The starting design was a minibinder of 83 residues, with two helices lying against its target, a carrier domain-containing protein from a Bacteroidota bacterium. All structures and binding outcomes described here were computed, and none was measured.

Target sequence: MDKREIREFVVGLLKEKLLLFDISGDELNDKFDLVKSGLLDSMAFIDLIAETEEKYEIEIDFEKLADSPGFSTMGGLISFIINA

Starting design: DEEEEEEEEEEIKEDFRQLIRKYAKAAKKKIDELAEQIAEALEEGDEELAEELIRKYKRYKRLYERLRKVLEEMEEEERRRKR

Backbone model:
């Protein structure tokens, strides 16, 4: 799996919300937290997880997330997808 | 310093448990909403929509079950430590 490709997929899923919040793709750096920023509520984040797992045919290991408090950042999420 | 580090770890675990519980609740709410939408699609005779919604329902149900399992394991581990 290619990090750039995964990022493009995730940004595509967020496209409408990014427009509503007036957030450019450049502002969505690896440290941008999708949940703490208010961009995604719990429902939207669960939707993002479900779509990602279906796309890449993976199951994200939620037990490993306990050791990675930055999992809801762009960088953290991409890393969990790559290593799944 | 060991005591402070241990307290920080307990705080992180509690925050994480609350977060997973929040996500499990969100997934359950999504399942309930999908169940209502499936019933409506079937009443309207929209079989194609109903099939799409059933696929989503199964996906969120599995996600919910995985989140609940994590919570149950964390709660059981905590009880063993406190005994």
């Amino acid at each position: 799996m290619d990090k750039r490709e995964i990022r493009e997929f995730v940004v595509g899923l967020l496209k409408e919300k990014l427009l509503l919040f007036d957030i450019s793709g450049d502002e969505l750096n690896d440290k941008f937290d999708l949940v703490k920023s208010g961009l995604l509520d719990s429902m939207a984040f669960i939707d993002l997880i479900a779509e990602t797992e279906e796309k890449y045919e993976i199951e994200i290991d939620f037990e490993k997330l306990a050791d990675s408090p930055g999992f809801s950042t762009m960088g953290g999420l991409i890393s969990f997808i790559i290593n799944a | 310093d060991e005591e402070e580090e241990e307290e920080e770890e307990e705080e992180i675990k509690e925050d994480f448990r609350q977060l997973i519980r929040k996500y499990a609740k969100a997934a359950k709410k999504k399942i309930d909403e999908l169940a209502e939408q499936i019933a409506e699609a079937l009443e309207e005779g929209d079989e194609e929509l109903a099939e799409e919604l059933i696929r989503k329902y199964k996906r969120y149900k599995r996600l919910y079950e995985r989140l609940r399992k994590v919570l149950e394991e964390m709660e059981e581990e905590e009880r063993r430590r406190k005994r």

On the binder's first helix, F16 rested on target L65 and A66, Y23 on target S42, F45 and I46, and K30 formed a salt bridge with target D47. From the second helix, Y60, L63 and L67 covered a largely hydrophobic patch including target I46, I49 and F62, while R62 and R66 reached for nearby glutamates. Each mutant was built from, and compared with, the best design up to that point, called the working design. Changes always refer to binder residues.

The first mutant, Y23W, enlarged the ring lying on target S42, F45 and I46. It was neither a better nor a poorer predicted binder, and the working design stayed as it was. Tryptophan additionally reached target F62 and F71, but binder K22 lost touch with target S42, so gains and losses may have cancelled.

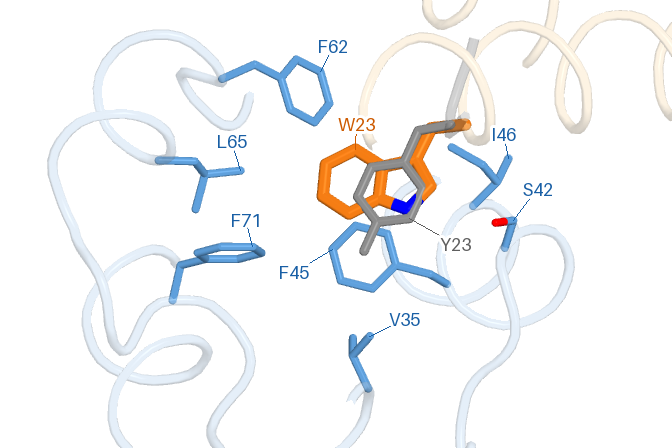
Y23W, with the old side chain in gray, the new one in orange, and target residues including F45, I46, F62 and F71 in blue. These views use one predicted model apiece and draw its polar contacts as dashes; the text goes by what most predictions agree on, which may be fewer bonds.

F16Y, L19M, Y23K and A27L came together on the first helix. F16 and Y23 held the aromatic contacts described above, while L19 grazed target F71 and A27 grazed target I46. The result was a much poorer predicted binder, with no reliable placement on the target. Putting a charged lysine on a hydrophobic patch was a plausible cause, though any of the four could have contributed.

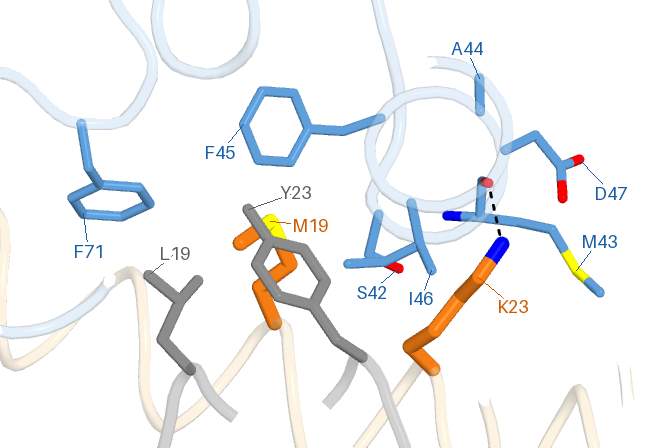
Y23K and L19M near target F45, I46 and F71.

The next mutant combined A26I, K30Q, E33Q and L63T. A26 sat against target S42 and M43, K30 paired with target D47, E33 brushed target M43, and L63 lay on target I46, I49 and F62. This too was a far poorer predicted binder that found no dependable pose. Crowding at position 26, a lost salt bridge and reduced hydrophobic cover at 63 were all possible reasons.

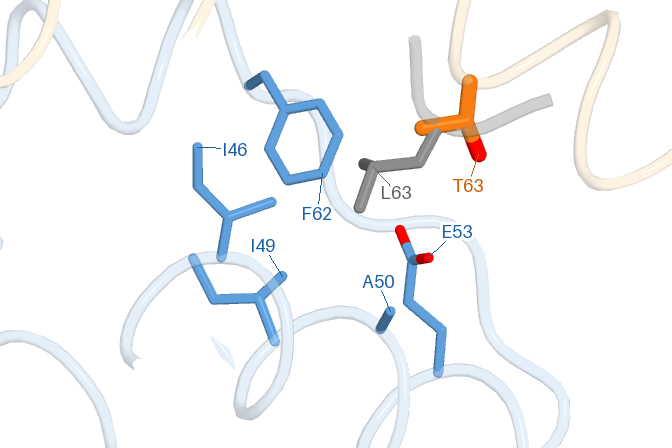
L63T beside target I46, I49 and F62.

Y23W returned alongside K22Q, K30R and R59I. Besides the tyrosine's contacts, these affected K22 on target S42, the K30 bridge to target D47, and R59 on target E54. The mutant was a better predicted binder and became the working design. Q22 hydrogen-bonded to target S42, W23 again extended to target F62 and F71, R30 kept the bridge while leaning on target M43, and I59 covered target A50 and E54. Binder K56 also gained a salt bridge to target E54. Since Y23W alone had been neutral, the gain probably needed at least one of its companions.

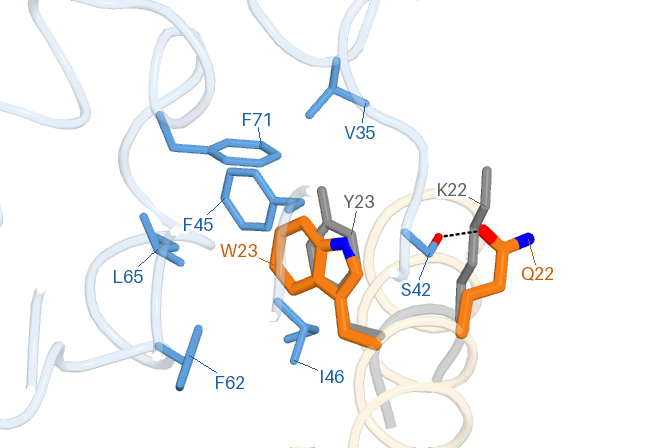
Y23W and K22Q among target S42, F45, I46, F62 and F71.

W23I, R30L, R55N and L67F then altered the broad tryptophan contact, the bridge to target D47, a glancing contact with target E54, and a leucine resting on target F62. They made a much poorer predicted binder. F67 added target I49, but I23 kept only target F45 and I46, L30 could not pair with the aspartate, and N55 made no lasting contact. The smaller footprint at 23 and the missing charge at 30 may have outweighed the addition.

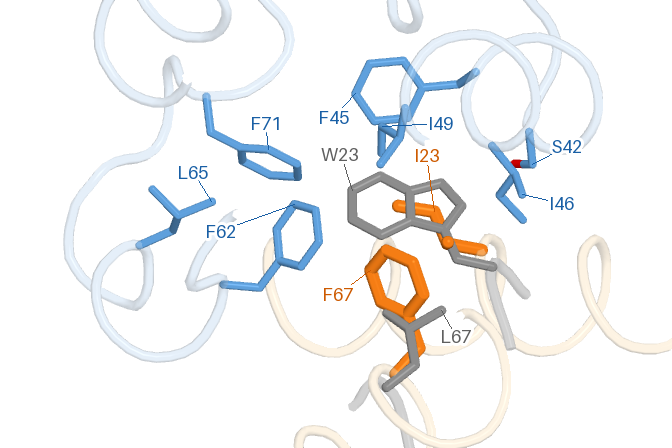
W23I and L67F near target F45, I46, I49 and F62.

M74F replaced a second-helix methionine that had no consistent contact with the target. Predicted binding was essentially unchanged, and the change was not kept. The phenylalanine found no partner either, which likely explained the indifference.

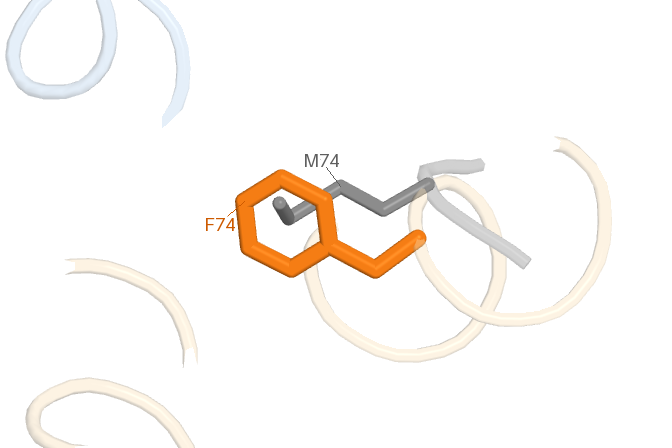
M74F, with no target residue near enough to be drawn.

Another mutant carried A27T, K29H, Y60L and R66A. A27 grazed target I46, K29 lay on target M43, and Y60 covered target I46 and A50 while hydrogen-bonding to target D47. R66 bridged target E53 and E59, touched target F62 and hydrogen-bonded to the backbone of target I60. A far poorer predicted binder resulted. T27 and H29 made only glancing contacts, L60 kept just target I46, and A66 touched target F62 and E63. Binder F16 shifted toward target D67, S68 and P69. Lost polar bonds and packing may have mattered, but no single change could be blamed.

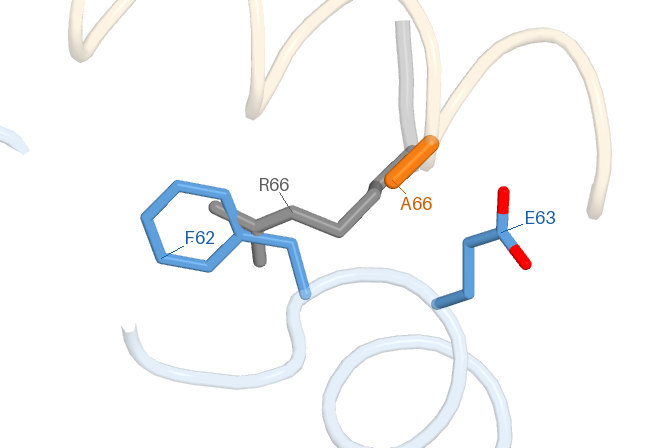
R66A near target F62 and E63, with the old binder laid onto the new pose.

L63F put an aromatic ring in place of the leucine that now touched target I49, A50, E53 and F62. On its own it gave a much poorer predicted binder. The ring reached target I46, but binder A26, K56 and I59 lost their contacts with target I46, E54 and A50, respectively. The extra bulk seemed to push neighboring residues off the surface.

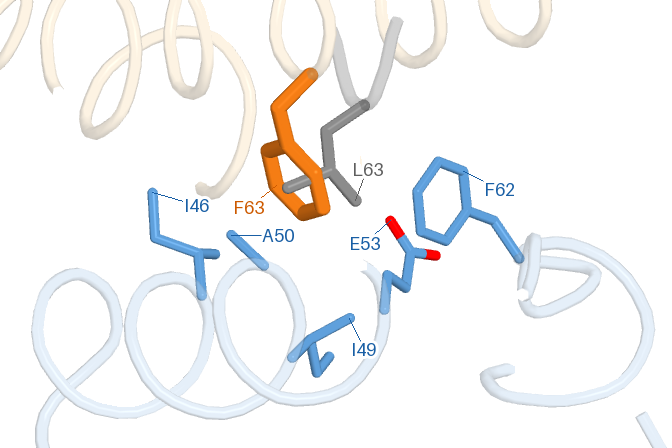
L63F against target I46, I49, A50 and F62.

A27K, R62K, R66E and E73P were tried together. A27 and R62 lightly touched target I46 and E59, respectively, R66 held its polar network, and E73 sat near the like charge of target E63. The mutant was a far poorer predicted binder and could not be placed with confidence. A lysine beside a hydrophobic residue or a helix-disrupting proline might have been responsible, and the part played by the glutamate at 66 was unresolved.

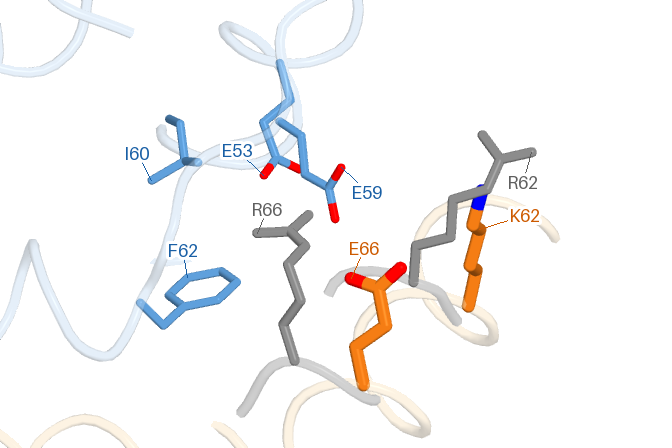
R66E and R62K near target E53, E59, I60 and F62.

R66D, made alone, replaced the arginine bonded to target E53, E59 and I60 with a short acidic side chain. It produced a much better predicted binder and was carried into the working design. D66 touched only target F62. Elsewhere, binder I12 gained target P69, binder F16 gained target S68 and P69, and binder E73 no longer sat close to target E63. Local contacts did not explain why giving up salt bridges helped. Perhaps the shorter side chain let the binder settle onto the target loop around P69. F16 had moved similarly in the mutant containing R66A, where other changes may have masked any benefit.

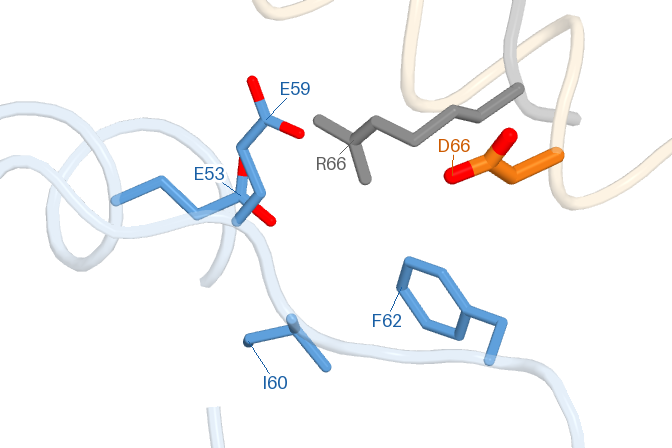
R66D beside target E53, E59, I60 and F62.

L63N placed a polar amide where leucine covered target I49, A50 and F62. This was a far poorer predicted binder. Asparagine hydrogen-bonded to target E53 and retained target F62, but let go of target I49 and A50, and binder I12 and F16 lost loop contacts. Together with L63F, this suggested a site needing both leucine's hydrophobicity and its moderate size.

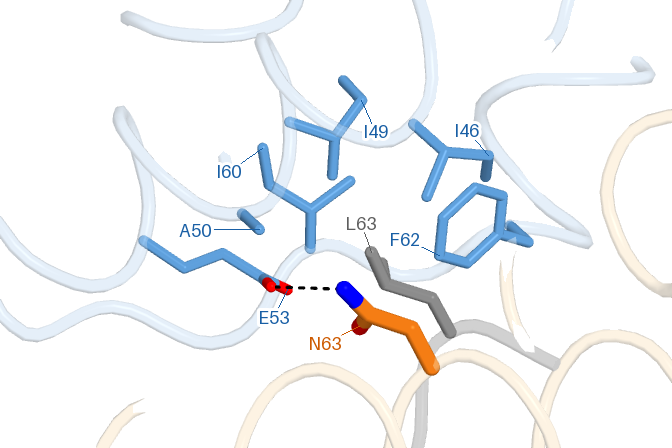
L63N near target I49, A50, E53 and F62.

I12M, K13F, K56Q and R62E spanned both helices. I12 lay on target P69, K13 brushed target A66 and D67, and K56 and R62 formed salt bridges with target E54 and E53, respectively. Together the changes gave a much poorer predicted binder. M12, F13 and Q56 made no steady contacts, while E62 faced the like charges of target E53 and E59. Repulsion and lost bridges probably contributed, as may the retreat of binder F16 from target L65, S68 and P69.

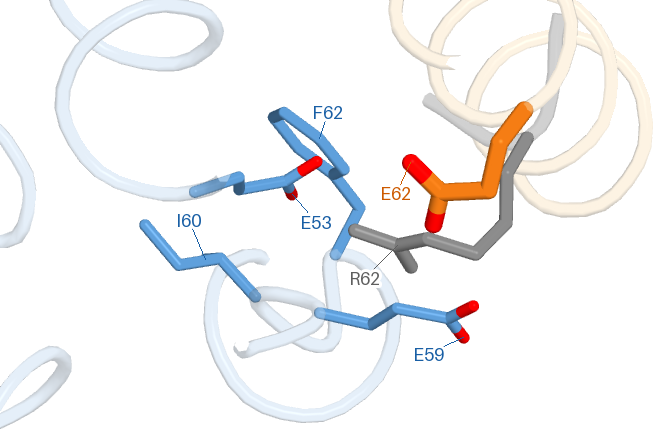
R62E facing target E53 and E59.

K56L changed only the lysine paired with target E54. The outcome was again a far poorer predicted binder. Leucine scarcely reached the glutamate, and the distant binder residues I12 and F16 lost loop contacts. The salt bridge thus appeared to help hold the whole binder in position.

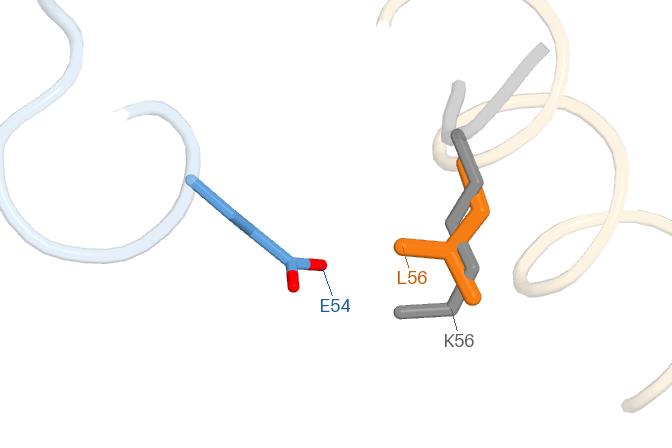
K56L next to target E54.

L19D, K29I, R30V and V70Y followed. L19 skimmed target V35 and K36, K29 and R30 lay on target M43, R30 also bridged target D47, and V70 nestled against target F62, L65 and A66. They yielded a much poorer predicted binder. I29 and V30 still touched the methionine, but the bridge was gone and D19 had no stable partner. Y70 lay on target E63 and A66, perhaps too large for the valine's niche, although the four effects could not be separated.

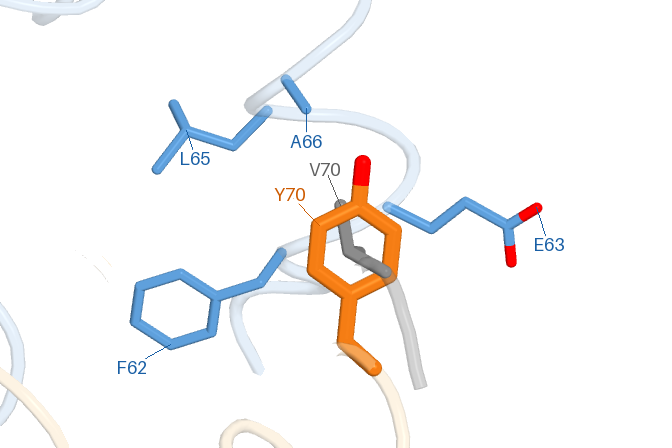
V70Y beside target F62, E63, L65 and A66.

A further mutant joined K13L, F16I, K56F and E65R. K13 brushed target A66 and D67, F16 spread over target L65, A66, S68, P69 and F71, K56 bridged target E54, and E65 had no regular contact. It proved a far poorer predicted binder. L13, I16 and R65 held nothing steadily, while F56 lay on target A50, E51 and E54. Binder R55 took over the bridge to target E54, which apparently could not offset the lost grip on the loop.

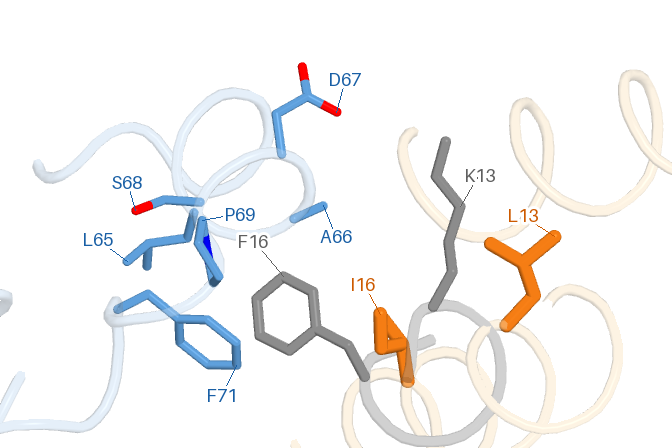
F16I and K13L by target L65, A66, S68, P69 and F71.

F16I was then made alone, exchanging the ring that spanned that loop for a branched aliphatic side chain. This was enough to give a much poorer predicted binder. Isoleucine kept only target F71, and binder I12, I20 and W23 lost target P69, L65 and S72, respectively. Hydrophobicity alone seemed insufficient without the ring's breadth and reach.

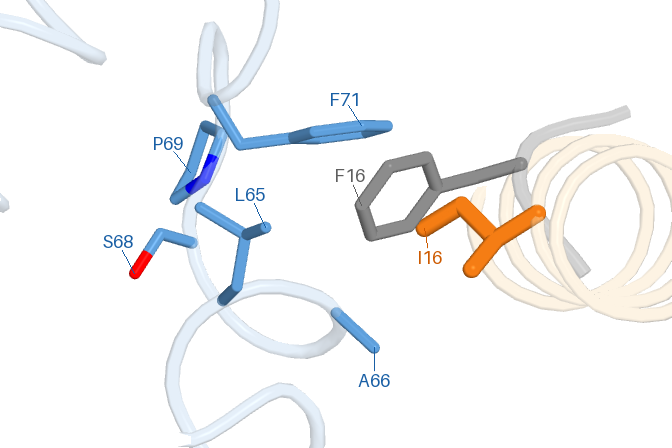
F16I near target L65, A66, P69 and F71.

The best design overall carried K22Q, Y23W, K30R, R59I and R66D. It was a far better predicted binder than the starting design, with a confidently modelled interface.

Final design: DEEEEEEEEEEIKEDFRQLIRQWAKAAKKRIDELAEQIAEALEEGDEELAEELIRKYKIYKRLYEDLRKVLEEMEEEERRRKR

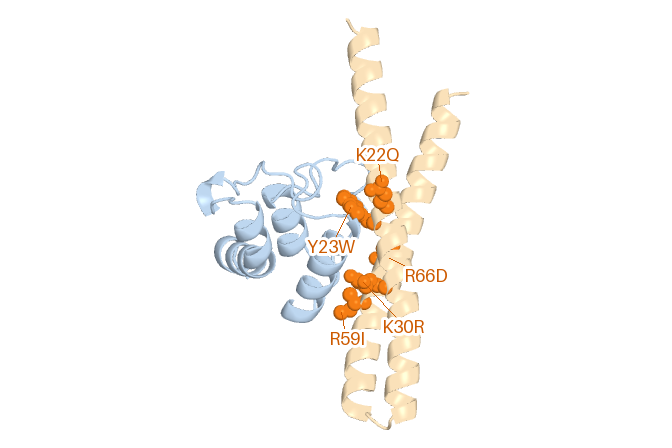
The final complex, with the target in pale blue, the binder in pale orange, and side chains that differ from the start as orange spheres.

For this target, the predictions favored a hydrophobic center with well-placed charges around it. The clearest preferences, drawn from single changes, were phenylalanine at binder position 16 over the target loop from L65 to F71, leucine at 63 on target I49, A50 and F62, lysine at 56 opposite target E54, and a short aspartate rather than arginine at 66. Combined changes gave less certain support to a large aromatic at 23 over target F45 and I46, tyrosine at 60 and a positive residue at 30 beside target D47, arginine at 62 near target E53, and compact side chains at 26 and 70. Glutamine at 22 and isoleucine at 59 also suited the modelled interface. The predictions argued against isoleucine at 16, a bulky or polar residue at 63, an uncharged one at 56 and, more tentatively, an acidic one at 62.